# Shaping a nanobody against Three-finger toxin 3

The target is Three-finger toxin 3 from Colubroidea: MKTLLLILGVVAFVYLEPGYTTNCFTCTTWTLSCREFEKCPPDKGTCFKRWNSTGIAIRRRYTRGCAAACPNPVGNEKVFCCVTDNCNK

The starting nanobody, numbered sequentially along its chain: QVQLQESGGGLVQAGGSLRLSCVASGRTISDNRNVWFRQAPGKERKFVAAIRGGSTYYAESVKGRFTISRDNAKNTVHLQMNSLKPEDTAVYYCHSQDRKYNEDYWGKGTQVTVSS

A model of the two together, with the target as the first chain:
Amino acid sequence: MKTLLLILGVVAFVYLEPGYTTNCFTCTTWTLSCREFEKCPPDKGTCFKRWNSTGIAIRRRYTRGCAAACPNPVGNEKVFCCVTDNCNK
Amino acid sequence: QVQLQESGGGLVQAGGSLRLSCVASGRTISDNRNVWFRQAPGKERKFVAAIRGGSTYYAESVKGRFTISRDNAKNTVHLQMNSLKPEDTAVYYCHSQDRKYNEDYWGKGTQVTVSS
């Protein structure tokens, strides 16, 4: 009674499917490293990082997250967008 | 490196159907996460449907009415839209995310107008 081939087939299928969603960093930090990330909802396949580009602040505050599409910058903001896992560090 | 061109939009009465196509030139998009978005005037661009590999996802407002599909031989992604409603009126954009090269591409959009 050998069902091992069916089990291996199911496992291989599961490992091949996970590229469906994107992992993004989600921290809001000043200049510190970000280690928090989450699996984005399926409708949000873009990672972003945004900050204010005025050069006066001693520390820049970086806001990170998932988005459906790259957010438009507001005012003097800069926005970096990317589409691979954990790309918005 | 990839150019996307949407087609198949137009004017249709409520309850009707349209089939949108997004043809890619340059590299193949068969392994990409391929997405349809829509944007009504004065509103943010909203997710409609996505396909990657064998998996599809739909916005709740279109489930059961819209079907996303892919023709890898023609490097094309389709959106079959059935039971159209006036609130489906928008510019529809094709979007392709190449996770291998960390790149994404947008089409120029195609207008869909659903009259009551």

All structures and substitution effects described here come from computational prediction, not measurement.

## CDR contacts with the toxin's loops

Q: In the nanobody, Arg33 hydrogen-bonds to the toxin's Pro42 backbone, Tyr57 rests against toxin Tyr20 and Pro42, and Arg99 contacts toxin Thr21, Thr22, Val83 and Asp85. What do p.Arg33Glu, p.Tyr57Val and p.Arg99Gln do together?

A: The variant ranks lower than the starting design, which remains the template, the best design so far. No reliable binding pose emerges. Losing an aromatic ring and two positive charges, one paired with Asp85, may be responsible.

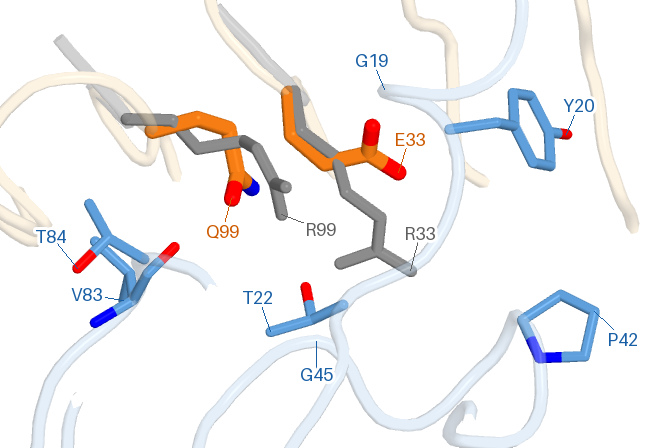
Substitutions p.Arg99Gln and p.Arg33Glu overlaid on the template pose, with old side chains gray, new ones orange and toxin residues, including Thr22 and Pro42, blue. The close-ups each come from a single predicted structure, whose polar contacts are dashed; the text counts only contacts that most of the models share.

Q: Arg52 bonds to the toxin's Gly19 backbone and touches its Tyr20, which Thr56 grazes and Tyr57 leans on. How do p.Arg52Asn, p.Thr56Lys and p.Tyr57Arg fare?

A: They are expected to reduce affinity. The pose is uncertain, but a shorter residue 52 and a missing ring could leave Tyr20 poorly supported.

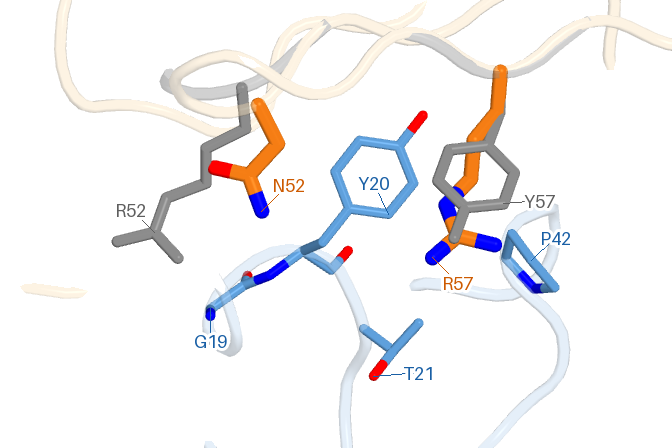
Substitutions p.Tyr57Arg and p.Arg52Asn overlaid on the template pose near toxin Gly19, Tyr20 and Pro42.

Q: Gly53 has no stable contact, Tyr57 meets toxin Tyr20 and Pro42, and Arg99 forms a salt bridge with toxin Asp85. What follows from p.Gly53Phe, p.Tyr57Phe and p.Arg99Lys?

A: The variant ranks higher and becomes the template. Phe53 grazes toxin Gly19, while Phe57 adds contact with toxin Asp43 and a backbone hydrogen bond to Tyr20. Lys99 loses the salt bridge but bonds to toxin Thr22 and the Gly45 and Val83 backbones. Its compact amine may suit this site, though no substitution is isolated.

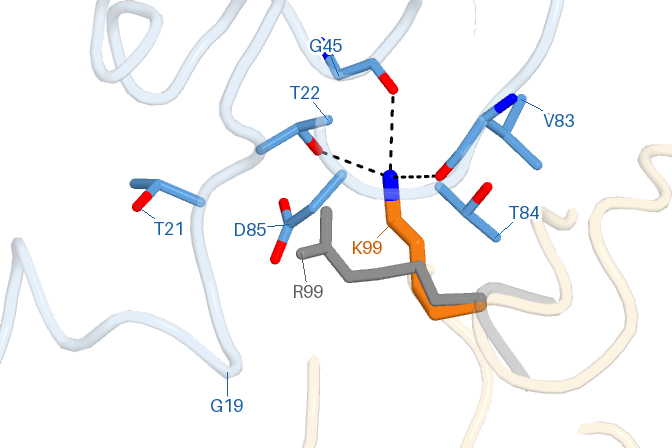
Substitution p.Arg99Lys among toxin Thr22, Gly45, Val83 and Asp85.

Q: Arg52 bonds to toxin Gly19, while Ser55 touches toxin Tyr20 and Thr56 grazes it. What is the effect of p.Arg52Leu, p.Ser55Thr and p.Thr56Ser?

A: The variant is predicted to bind far worse. Leu52 still meets Tyr20, but its side chain cannot hydrogen-bond to Gly19. Residues 55 and 56 leave Tyr20, and Phe57 loses its backbone bond, suggesting a general loosening of CDR2.

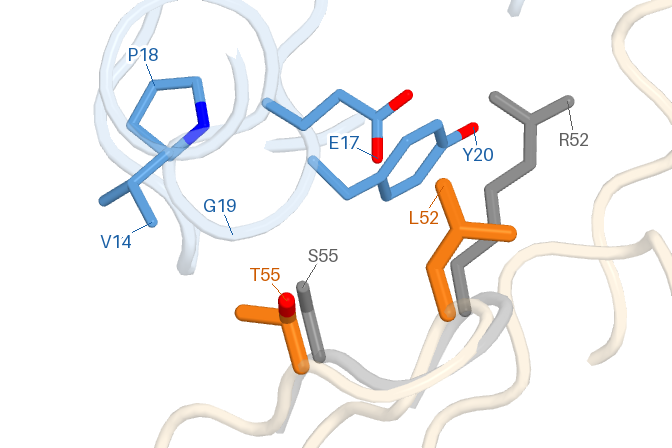
Substitutions p.Arg52Leu and p.Ser55Thr near toxin Glu17, Gly19 and Tyr20.

## Around toxin Val83 and Pro42

Q: Asn102 hydrogen-bonds to the toxin backbone at Val83 and Thr84, and Glu103 brushes Val83. How do p.Asn102Leu and p.Glu103Phe compare with the template?

A: The variant ranks far lower and has no dependable pose. Leucine resembles asparagine in size but lacks its amide, so lost hydrogen bonds are a plausible cause.

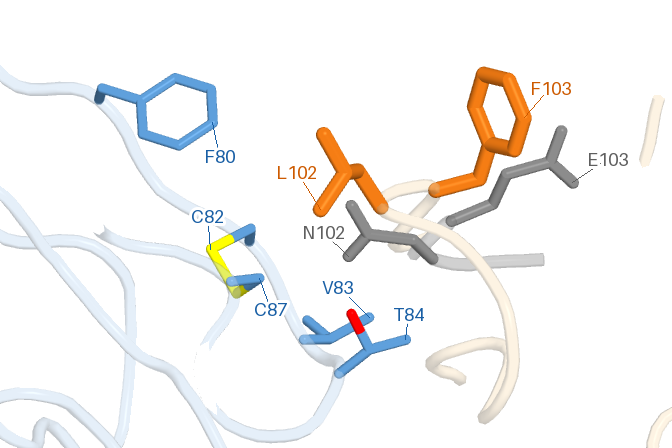
Substitutions p.Asn102Leu and p.Glu103Phe overlaid on the template pose near toxin Val83 and Thr84.

Q: Arg33 bonds to toxin Pro42, Phe57 lies against toxin Tyr20, Pro42 and Asp43, and Lys99 bonds to toxin Thr22, Gly45 and Val83. What about p.Arg33Tyr, p.Phe57Lys and p.Lys99Leu?

A: These are expected to reduce affinity greatly. The nanobody cannot be placed reliably, perhaps because contacts in all three CDRs are disturbed at once.

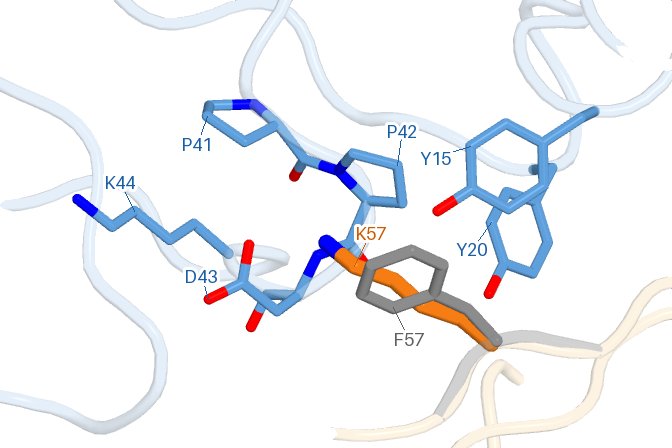
Substitution p.Phe57Lys overlaid on the template pose near toxin Tyr20, Pro42 and Asp43.

Q: Gln97 hydrogen-bonds to toxin Thr46 and the Gly45 backbone and touches toxin Val83, which Asp98 skims. What do p.Gln97Phe and p.Asp98Asn do?

A: Predicted binding is far worse, with no trustworthy pose. A phenyl ring cannot replace glutamine's hydrogen bonds and may crowd the site, although Asn98 could also contribute.

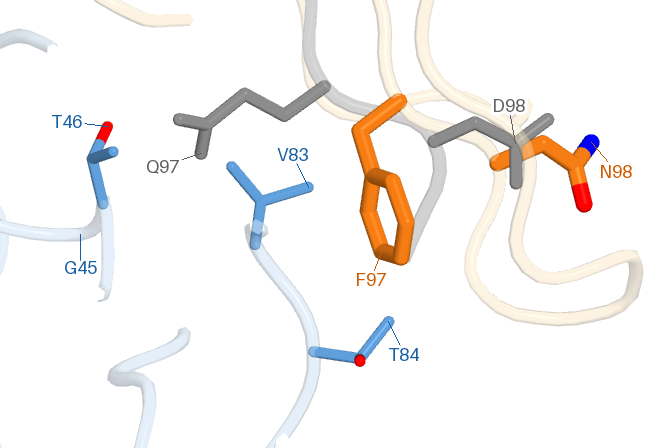
Substitutions p.Gln97Phe and p.Asp98Asn beside toxin Gly45, Thr46 and Val83.

Q: Ser55 sits against toxin Tyr20, and Asp104 against toxin Val83. How does a variant with p.Ser55Ile and p.Asp104Met fare?

A: It is predicted to bind better and becomes the template. Ile55 stays on Tyr20, and Met104 extends across toxin Cys81, Cys82 and Val83. Larger nonpolar side chains probably suit these hydrophobic surfaces, outweighing the hydrogen bonds lost from Phe57 to Tyr20 and from Gln97 to toxin Gly45.

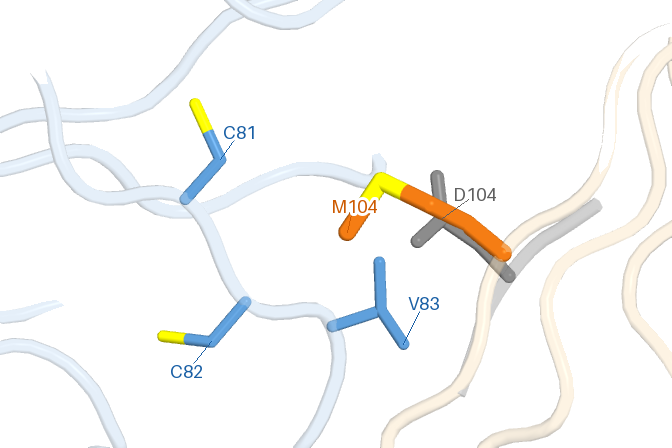
Substitution p.Asp104Met beside toxin Cys81, Cys82 and Val83.

## CDR2 and its surroundings

Q: Ile55 touches toxin Tyr20, Phe57 covers toxin Pro42 and Asp43, and Asp98 skims toxin Val83. What follows from p.Ile55Val, p.Phe57Leu and p.Asp98Gly?

A: The variant ranks far lower, and its pose is unresolved. Smaller side chains may weaken CDR2 packing, while glycine may make CDR3 too flexible.

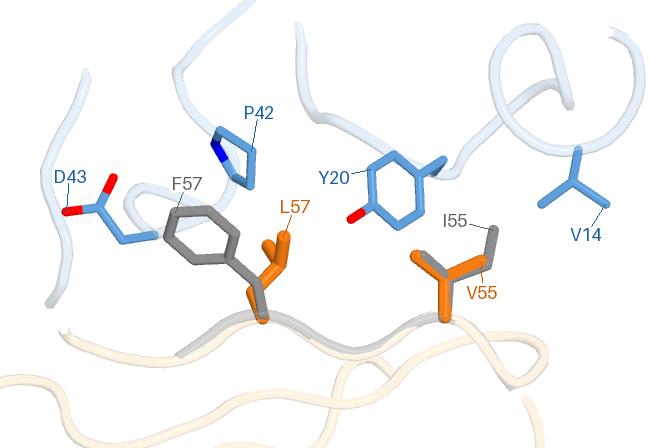
Substitutions p.Phe57Leu and p.Ile55Val overlaid on the template pose near toxin Tyr20, Pro42 and Asp43.

Q: Phe53 lightly brushes toxin Glu17, Pro18 and Gly19, while Phe57 covers toxin Pro42 and Asp43. What happens with p.Phe53Leu and p.Phe57Leu?

A: The pair is expected to reduce affinity. Leu53 grazes only Pro18, and Leu57 keeps both partners. Lys99 trades its bonds to the toxin's Gly45 and Val83 backbones for Gly19 and Thr21, so the rings may help seat the whole nanobody.

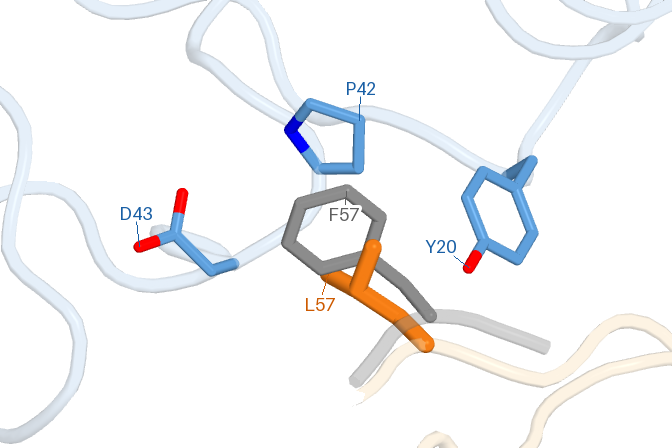
Substitution p.Phe57Leu beside toxin Tyr20, Pro42 and Asp43.

Q: With Phe57 on toxin Pro42 and Asp43, and Lys99 bonded to toxin Thr22, Gly45 and Val83, what do p.Phe57Arg and p.Lys99Arg do?

A: The variant is predicted to bind far worse. Arg57 keeps only Pro42, and Arg99 bonds to the toxin backbone at Gly19 and Thr21 instead of Gly45 and Val83. Arginine seems a poor substitute for the ring, even beside an acidic residue, but either substitution could carry the cost.

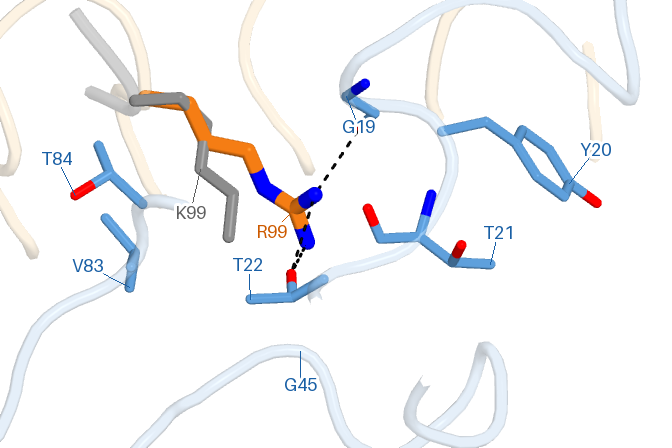
Substitution p.Lys99Arg among toxin Gly19, Thr21, Thr22, Gly45 and Val83.

Q: Thr56 grazes toxin Tyr20, and the nanobody's Tyr58 and Tyr101 have no consistent toxin contact. How do p.Thr56Glu, p.Tyr58Glu and p.Tyr101Lys fare?

A: They are expected to enhance affinity, and all three enter the template. Glu56 still only grazes Tyr20, and the other two gain no partner, so their contacts do not explain the result. A new backbone hydrogen bond from Ile55 to Tyr20 suggests an indirect effect on loop position.

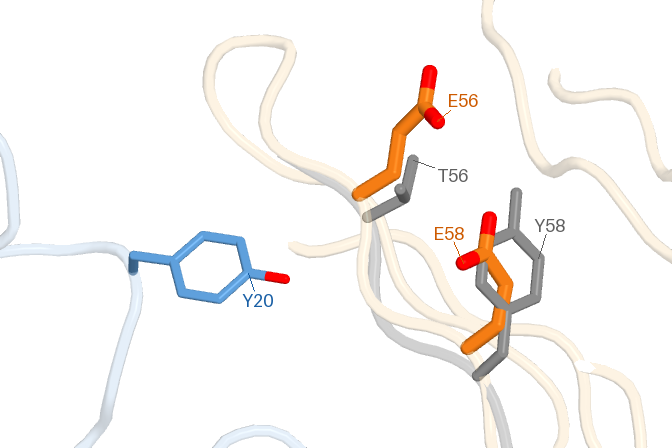
Substitutions p.Thr56Glu and p.Tyr58Glu with toxin Tyr20.

## The surface spanning toxin Tyr20, Pro42 and Val83

Q: Arg33 bonds to toxin Pro42, Asp98 skims toxin Val83, and Lys99 links toxin Thr22, Gly45 and Val83. What is the effect of p.Arg33Ile, p.Asp98Glu and p.Lys99Leu?

A: The variant ranks far lower, without a credible pose. Hydrocarbon side chains at 33 and 99 cannot donate hydrogen bonds, which probably removes two anchors together.

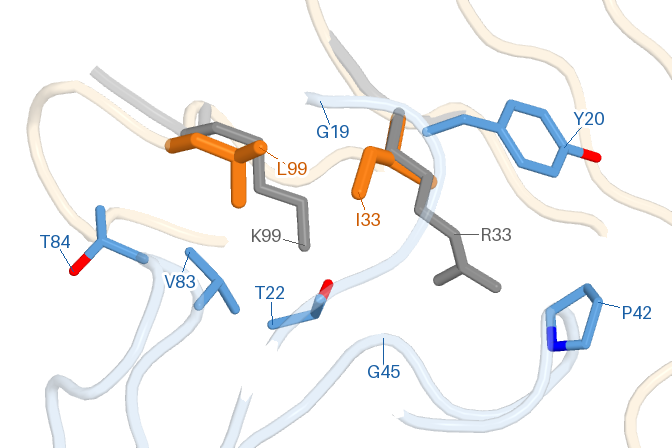
Substitutions p.Lys99Leu and p.Arg33Ile overlaid on the template pose near toxin Thr22, Pro42 and Val83.

Q: Arg52 bonds to toxin Gly19 and touches Tyr20, while Lys99 bonds to toxin Thr22, Gly45 and Val83. What about p.Arg52Tyr and p.Lys99Ile?

A: Binding is predicted to be worse. Tyr52 keeps Tyr20 but loses Gly19, and Phe53 and Ile55 lose their contacts. Ile99 rests on Val83 and bonds through its backbone to toxin Thr84. A nonpolar residue can therefore occupy position 99, but the new contacts apparently do not make up for those lost.

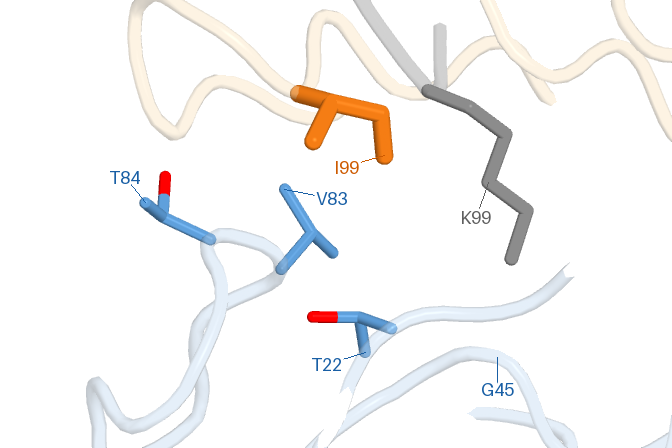
Substitution p.Lys99Ile among toxin Thr22, Gly45, Val83 and Thr84.

Q: Ile55 holds toxin Tyr20 through packing and a backbone hydrogen bond, and Glu103 brushes toxin Val83. Where do p.Ile55Asn and p.Glu103Trp place the variant?

A: It ranks lower. Asn55 touches Tyr20 without the backbone bond, Arg52 slips off that ring, and Trp103 remains marginal despite its size. A weaker hold on Tyr20 is the likeliest reason.

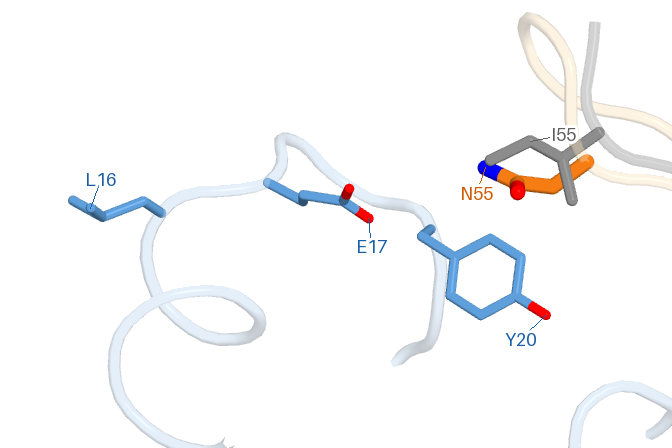
Substitution p.Ile55Asn near toxin Leu16, Glu17 and Tyr20.

Q: Arg33, Arg52 and Ile55 hydrogen-bond to toxin Pro42, Gly19 and Tyr20, respectively. What follows from p.Arg33Val, p.Arg52Ile and p.Ile55Val?

A: They are expected to reduce affinity sharply, and no clear pose remains. Short, branched side chains lack arginine's reach and donor groups, probably leaving two toxin backbone sites without partners.

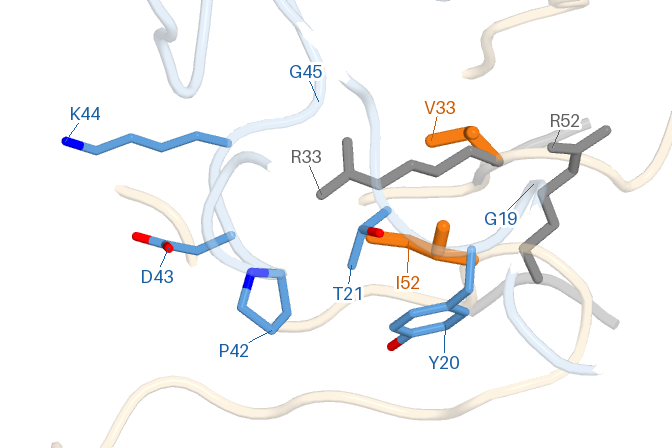
Substitutions p.Arg33Val and p.Arg52Ile overlaid on the template pose near toxin Gly19, Tyr20 and Pro42.

Q: Arg33 bonds to toxin Pro42, Ile55 holds toxin Tyr20, and Phe57 covers toxin Pro42 and Asp43. How do p.Arg33Pro, p.Ile55Leu and p.Phe57Ile fare?

A: The variant is predicted to bind far worse, and its placement is uncertain. Proline cannot supply arginine's hydrogen bond and may distort CDR1, while the CDR2 substitutions preserve hydrophobicity but alter shape.

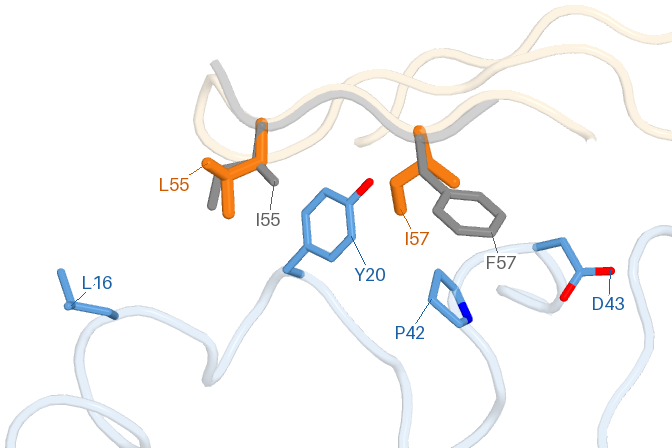
Substitutions p.Phe57Ile and p.Ile55Leu overlaid on the template pose near toxin Tyr20, Pro42 and Asp43.

Q: Glu56 grazes toxin Tyr20, Lys99 links toxin Thr22, Gly45 and Val83, and Met104 spans toxin Cys81 to Val83. What happens when p.Glu56Thr, p.Lys99Arg and p.Met104Asp restore the starting residues?

A: The variant ranks lower. Thr56 still grazes Tyr20, Arg99 bonds to the toxin's Gly19, Thr21 and Val83 backbones, and Asp104 reaches only Val83. Gln97 and Asn102 regain hydrogen bonds, which apparently do not offset changes such as the lost packing against the cysteines.

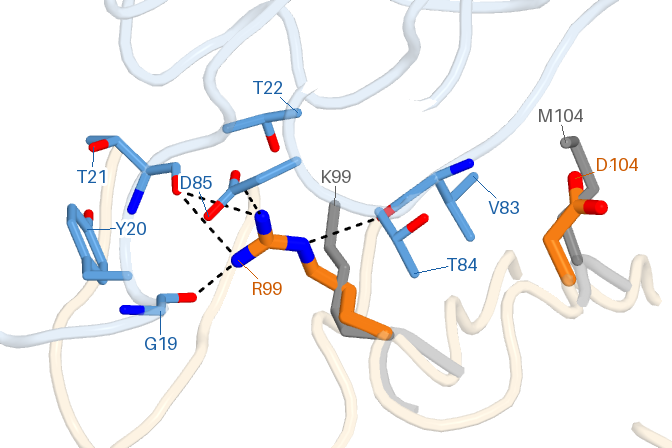
Substitutions p.Lys99Arg and p.Met104Asp near toxin Gly19, Thr21, Thr22 and Val83.

Q: Ile55 holds toxin Tyr20, Phe57 covers toxin Pro42 and Asp43, and Met104 spans toxin Cys81 to Val83. What do p.Ile55Gly, p.Phe57Tyr and p.Met104Phe do?

A: They are expected to reduce affinity. Tyr57 keeps both partners, but Gly55 loses Tyr20, Phe104 misses toxin Cys82, and Phe53 leaves toxin Gly19. Glycine offers no side chain for packing, and a rigid ring may follow the surface less closely than methionine.

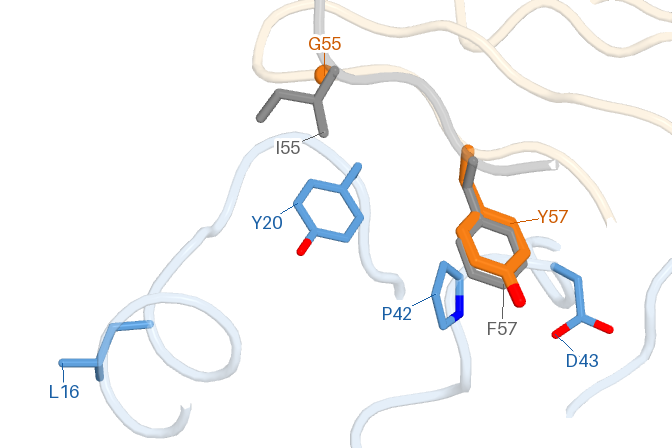
Substitutions p.Phe57Tyr and p.Ile55Gly near toxin Tyr20, Pro42 and Asp43.

## The whole interface

The best design is the last template: QVQLQESGGGLVQAGGSLRLSCVASGRTISDNRNVWFRQAPGKERKFVAAIRFGIEFEAESVKGRFTISRDNAKNTVHLQMNSLKPEDTAVYYCHSQDKKKNEMYWGKGTQVTVSS

It carries p.Gly53Phe, p.Ser55Ile, p.Thr56Glu, p.Tyr57Phe, p.Tyr58Glu, p.Arg99Lys, p.Tyr101Lys and p.Asp104Met. It ranks far higher than the starting nanobody, and its interface is predicted with moderate confidence.

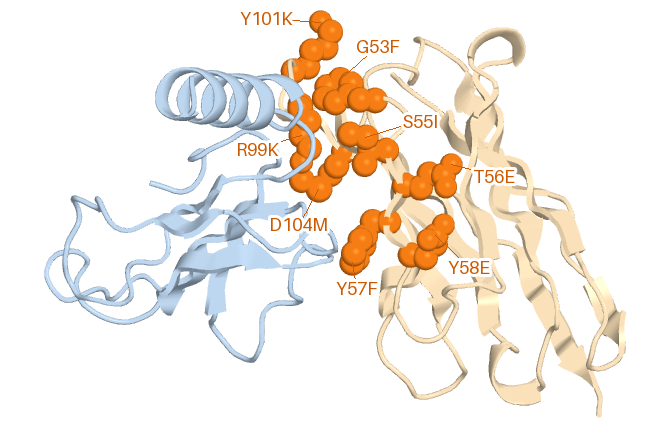
The final complex, with the toxin pale blue, the nanobody pale orange and side chains that differ from the start as orange spheres.

Every variant combines substitutions, so preferences at single positions are inferences. The predictions favor hydrogen-bond donors that reach the toxin's backbone: Arg33 for Pro42, Arg52 for Gly19, Lys99 for Gly45 and Val83, and Asn102 for Val83. Gln97 and Lys99 also bond to toxin Thr46 and Thr22, respectively.

Around these polar contacts, they favor nonpolar side chains of particular shapes: Phe53 on toxin Gly19, branched Ile55 on toxin Tyr20, aromatic Phe57 on toxin Pro42 and Asp43, and flexible Met104 along toxin Cys81 to Val83. Framework residues Phe37, Phe47 and Trp106, never varied, add packing at toxin Asp43, Ala68 and Ala69. Charged residues are accepted at the nanobody's peripheral positions 56, 58 and 101.

The predictions argue against replacing Arg33, since every variant that does so lacks a reliable pose. They also disfavor hydrophobic replacements at nanobody positions 52, 97, 99 and 102, a small or polar residue at 55, an aliphatic or positively charged residue at 57, and a return to aspartate at 104.